The target is bacterial large ribosomal subunit protein uL24.

Target sequence: MKVKIRKGDRVIVISGKDKGKTGEVIRVIPEKGRVVVHGVNLRIKHQAQTQSRGRTIPAAKVEFEAPIHISNVMLVDPKDGKGTRVRIQRKDGKVIRISARTGTPIDK

Starting binder sequence: DVEETLQKRRELEAFEGMSRAEREAVLASLLDGEERRERVALGIDEAEIYEMMGESVMFTLRVALAQ

All target–binder structures here are computed models, and the binding outcomes drawn from them are predictions, not measurements.

## Design 1: L42→E and E48→D

Applied to the starting binder, which serves as the initial template, L42→E and E48→D are predicted to impair binding severely. In the template, L42 on helix 3 rests against target I29, K32, R34 and P67, while E48 on helix 4 forms a salt bridge with target R27. The variant cannot be placed reliably on the target. Lost nonpolar packing or the shorter reach of aspartate could be responsible.

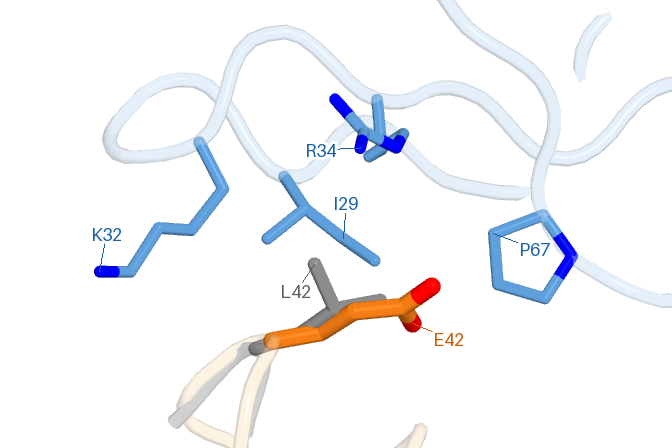
L42→E superposed on the template near target I29, K32, R34 and P67, with the old side chain in gray, the new one in orange and target residues in blue. These views use one predicted model apiece and draw its polar contacts as dashes; the description keeps to bonds found in a majority of the models.

## Design 2: D32→Y

A large loss of binding is predicted for D32→Y. Binder D32, in the loop between helices 2 and 3, pairs with target K45. Tyrosine has no negative charge to sustain that salt bridge, a plausible cause of the loss, although its own position is uncertain.

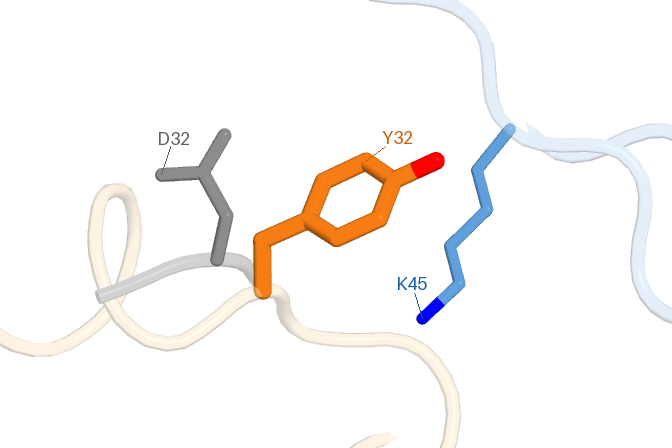
D32→Y beside target K45.

## Design 3: E48→W and M53→V

Together, the helix 4 edits E48→W and M53→V are predicted to impair binding greatly. Tryptophan removes the charge that pairs with target R27, and valine is probably too short to reach target F64 as methionine does. Valine is also a poorer helix former. No dependable complex emerges, and the effects cannot be separated.

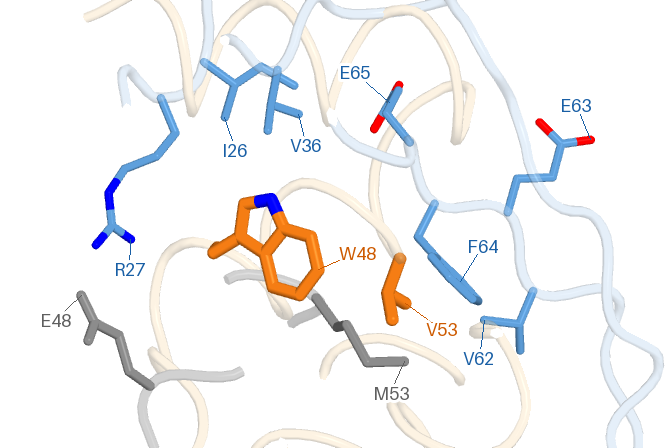
E48→W and M53→V superposed on the template, with target residues including R27, V36 and F64.

## Design 4: L42→D

On its own, L42→D is predicted to impair binding. Target K32 and R34 might seem to invite an acid, but the binder's leucine also lies against nonpolar target I29 and P67. The variant's binding mode is unresolved, but the result suggests that hydrocarbon packing is worth more here than a complementary charge.

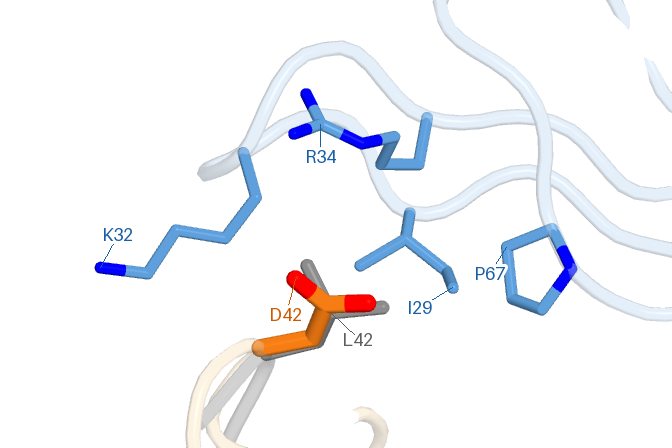
L42→D overlaid on the template near target I29, K32, R34 and P67.

## Design 5: I44→E

Binding is predicted to weaken with I44→E. Binder I44, in the loop between helices 3 and 4, makes a hydrophobic contact with target I29. A carboxylate would be a poor partner for that side chain and costly to shield from water, though the model gives no reliable placement for it.

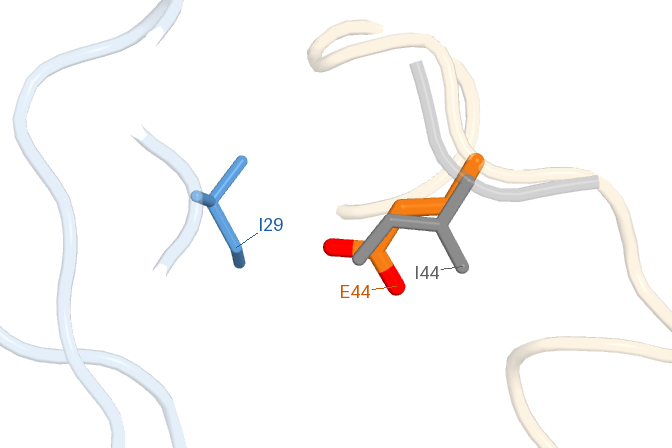
I44→E overlaid on the template beside target I29.

## Design 6: E35→Y

The edit E35→Y is predicted to impair binding sharply. From helix 3, binder E35 forms salt bridges with target R43 and K45. The tyrosine variant has no well-defined bound arrangement, plausibly because a neutral ring cannot replace an acid at this basic patch.

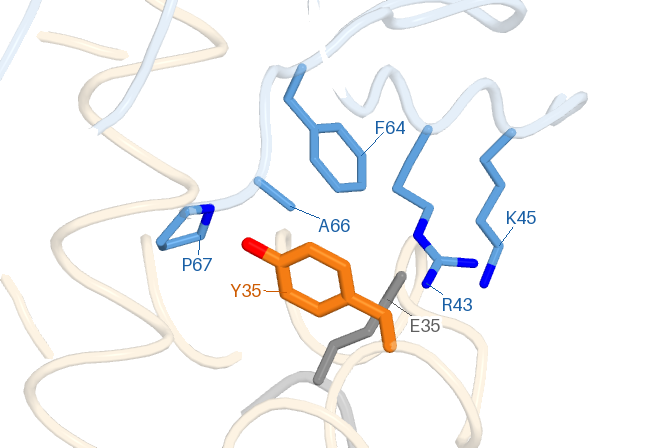
E35→Y with target R43, K45, F64, A66 and P67.

## Design 7: I44→F

I44→F is predicted to improve binding, and this design becomes the template. Phenylalanine keeps the loop's contact with target I29 and extends to target K32 and P67. Set against the glutamate result, this suggests that the site rewards a broad nonpolar surface.

Other contacts shift as well. Binder E51 gains a salt bridge with target R27 and binder E55 meets target I26, while binder E48 approaches the like charge of target E31. The hydrogen bond from binder E22 to target S52 disappears, as does the packing of binder V26 and L42 against target Q47 and K32, respectively.

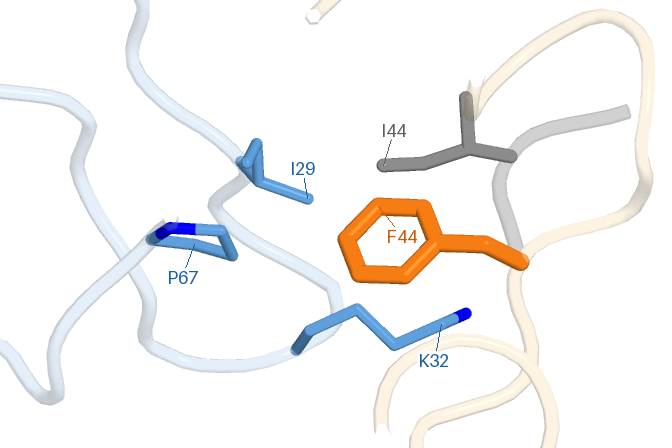
I44→F with target I29, K32 and P67.

## Design 8: R39→Q

With R39→Q, predicted binding is essentially unchanged, and the edit is not kept. Binder R39 on helix 3 only grazes target F64, A66 and P67. Glutamine settles against that proline, and binder E38 gains a salt bridge with target R43, but these contacts bring no evident net benefit.

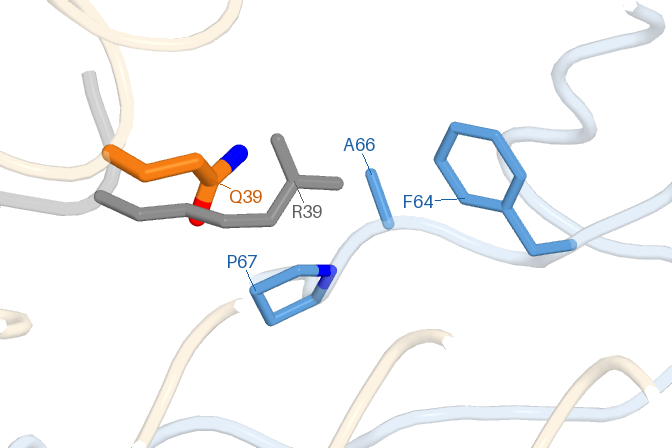
R39→Q near target F64, A66 and P67.

## Design 9: F59→Y

F59→Y is predicted to impair binding substantially. In the template, F59 on helix 4 lies against target E24, I26 and H38. Tyrosine adds only a hydroxyl, which may crowd the site or be buried without a suitable partner. The modeled complex is too uncertain to distinguish these possibilities.

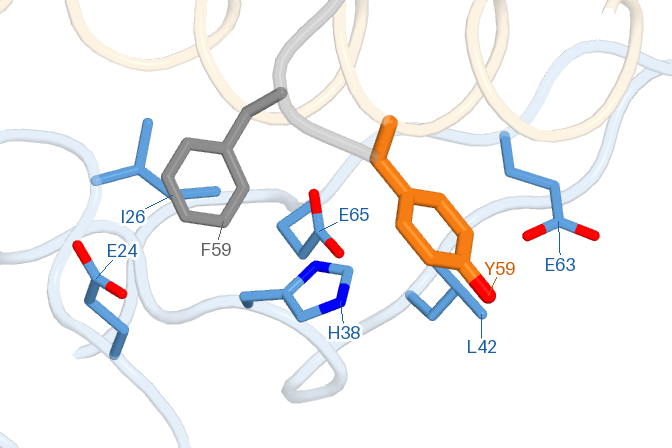
F59→Y superposed on the template, with target residues including E24, I26 and H38.

## Design 10: E22→A

Predicted binding falls steeply with E22→A. Binder E22 on helix 2 forms a salt bridge with target R55, for which alanine has neither the charge nor the length. The variant yields no trustworthy complex, but since alanine suits helices well, the lost charge pair is a likelier cause than a disrupted helix.

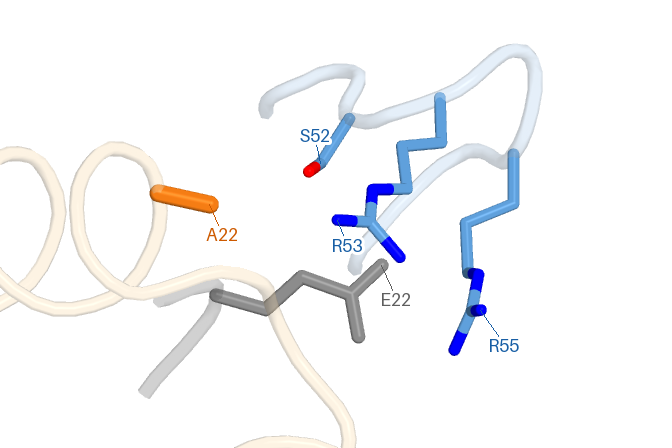
E22→A overlaid on the template near target S52, R53 and R55.

## Design 11: E11→D and E22→R

Combining E11→D with E22→R is predicted to impair binding severely. The first edit shortens a helix 1 side chain that touches target A60, and the second puts a positive charge where an acid paired with target R55. Losing that salt bridge would fit the alanine result, but the new contacts are undetermined and E11→D may contribute.

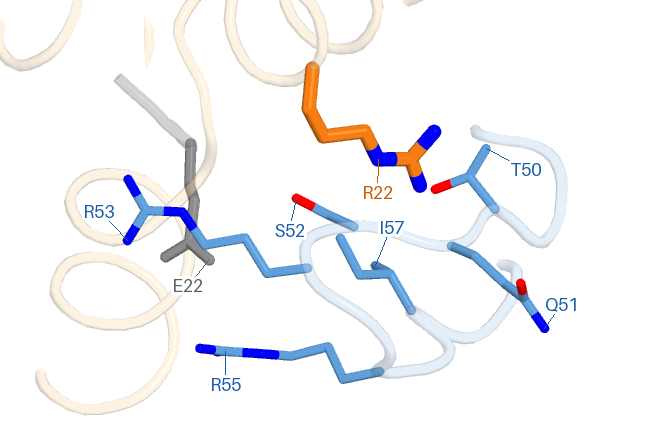
E22→R superposed on the template, with target residues including S52, R53 and R55.

## Design 12: S56→N

A major impairment of binding is predicted for S56→N. Binder S56 on helix 4 sits against target F64. The larger, polar amide may not fit where the helix approaches this ring so closely, although no reliable structure of the variant supports that reading.

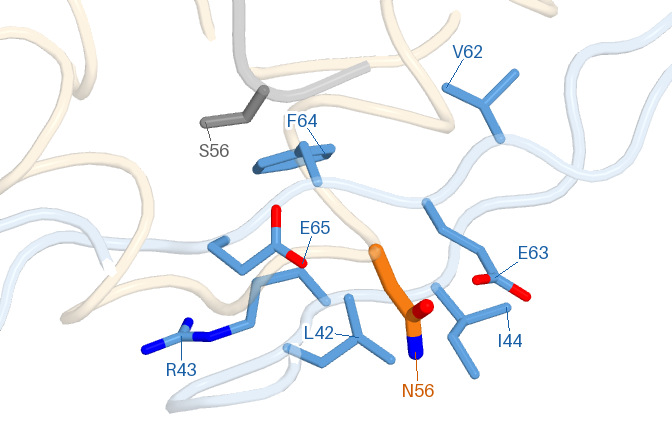
S56→N overlaid on the template, with target residues including V62, F64 and E65.

## Design 13: M18→I and L42→Y

The pair M18→I and L42→Y is predicted to impair binding greatly. In the current template, loop residue M18 only brushes target I57, and L42 makes marginal contact with target K32 and R34. Such light contacts do not explain so large a loss, and the variant's placement is unclear.

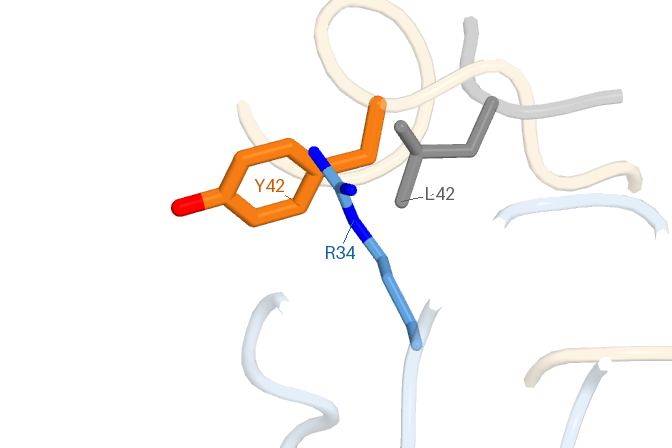
L42→Y beside target R34.

## Design 14: V63→S

Binding is predicted to improve with V63→S, which joins F44 in the template. At this helix 4 position, both valine and serine only skim target H38. Elsewhere, binder V26 regains target Q47, while binder E51 and M52 lose their contacts with target R27. A small polar residue may suit the edge of the interface, but the contacts offer no clear explanation.

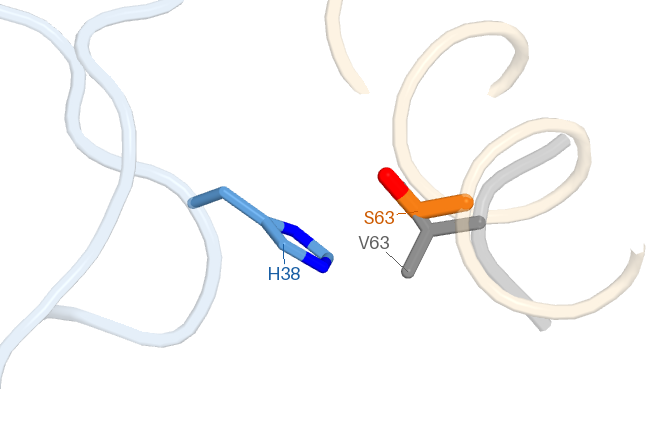
V63→S beside target H38.

## Design 15: E11→F and R39→Y

E11→F and R39→Y together are predicted to improve binding greatly, and both enter the template. On helix 1, E11 has only a glancing contact with target K61, whereas F11 nestles among target Q47, I57, A60 and V62. On helix 3, Y39 rests on target P67, which arginine merely grazes. Binder E4 also gains a salt bridge with target K61, and binder R10 and A14 meet target P58, while binder V26 loses target Q47.

Covering a largely hydrophobic patch with F11 is an appealing explanation, especially as glutamine at binder position 39 reaches the proline without benefit. Neither edit is tested alone, however, so the gain belongs to the pair.

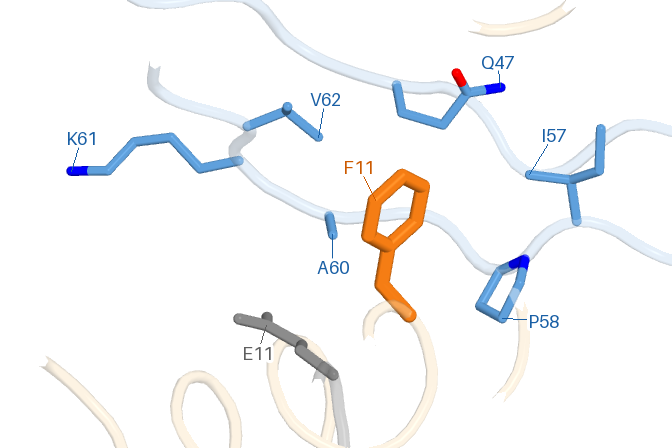
E11→F with target Q47, I57, P58, A60, K61 and V62.

## Design 16: E4→S and E51→D

E4→S with E51→D leaves predicted binding about the same, so the template is retained. Serine on helix 1 gives up the salt bridge to target K61 and makes no lasting contact. On helix 4, E51 again pairs with target R27 in this template, whereas aspartate scarcely reaches it. These charge pairs appear dispensable, at least when changed together.

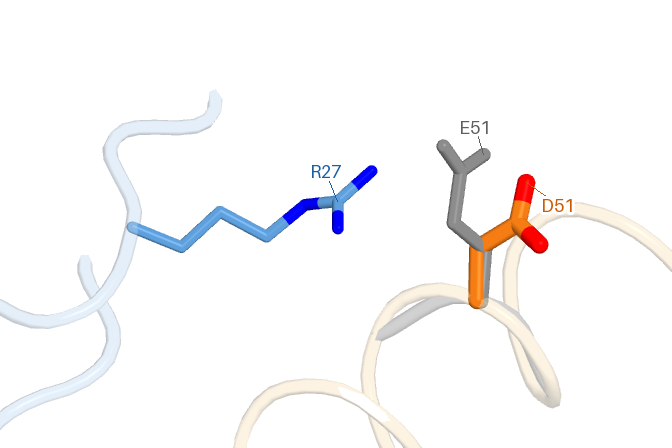
E51→D beside target R27.

## The final design

The best design is design 15, which carries E11→F, R39→Y, I44→F and V63→S. It is predicted to bind far better than the starting binder, and its interface is modeled with confidence.

Final binder sequence: DVEETLQKRRFLEAFEGMSRAEREAVLASLLDGEERREYVALGFDEAEIYEMMGESVMFTLRSALAQ

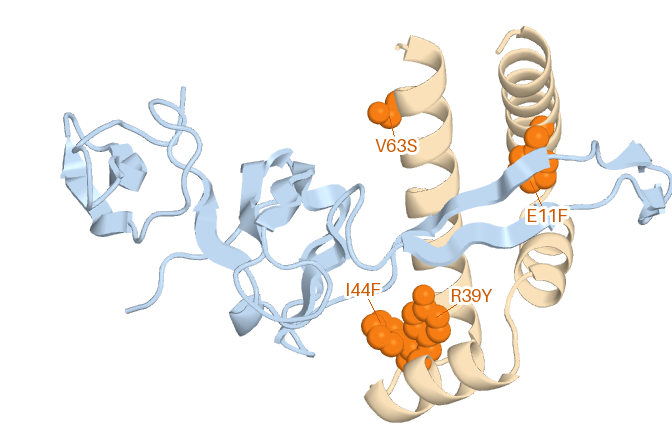
The whole final complex, with the target in pale blue, the binder in pale orange and side chains that differ from the start as orange spheres.

## What the target favors

The predictions favor aromatic side chains over the target's nonpolar patches. Binder F44 covers target I29, K32 and P67. Binder F11, against target Q47, I57, A60 and V62, is favored jointly with binder Y39 on target P67. At binder position 59, facing target E24, I26 and H38, phenylalanine is strongly preferred to tyrosine.

They also favor acids at binder positions 22, 32 and 35, opposite target R55, K45 and the R43/K45 pair, respectively. The neutral replacement tried at each is very costly, whereas the salt bridges of binder E4 and E51 seem to matter little. Serine suits binder position 56, close against target F64, and position 63, where it hydrogen-bonds to target H38 in the final model.

The changes to avoid, on these predictions, are removing the charge at binder positions 22, 32 or 35, placing acids at 42 or 44, adding a hydroxyl to F59 and enlarging S56 to asparagine.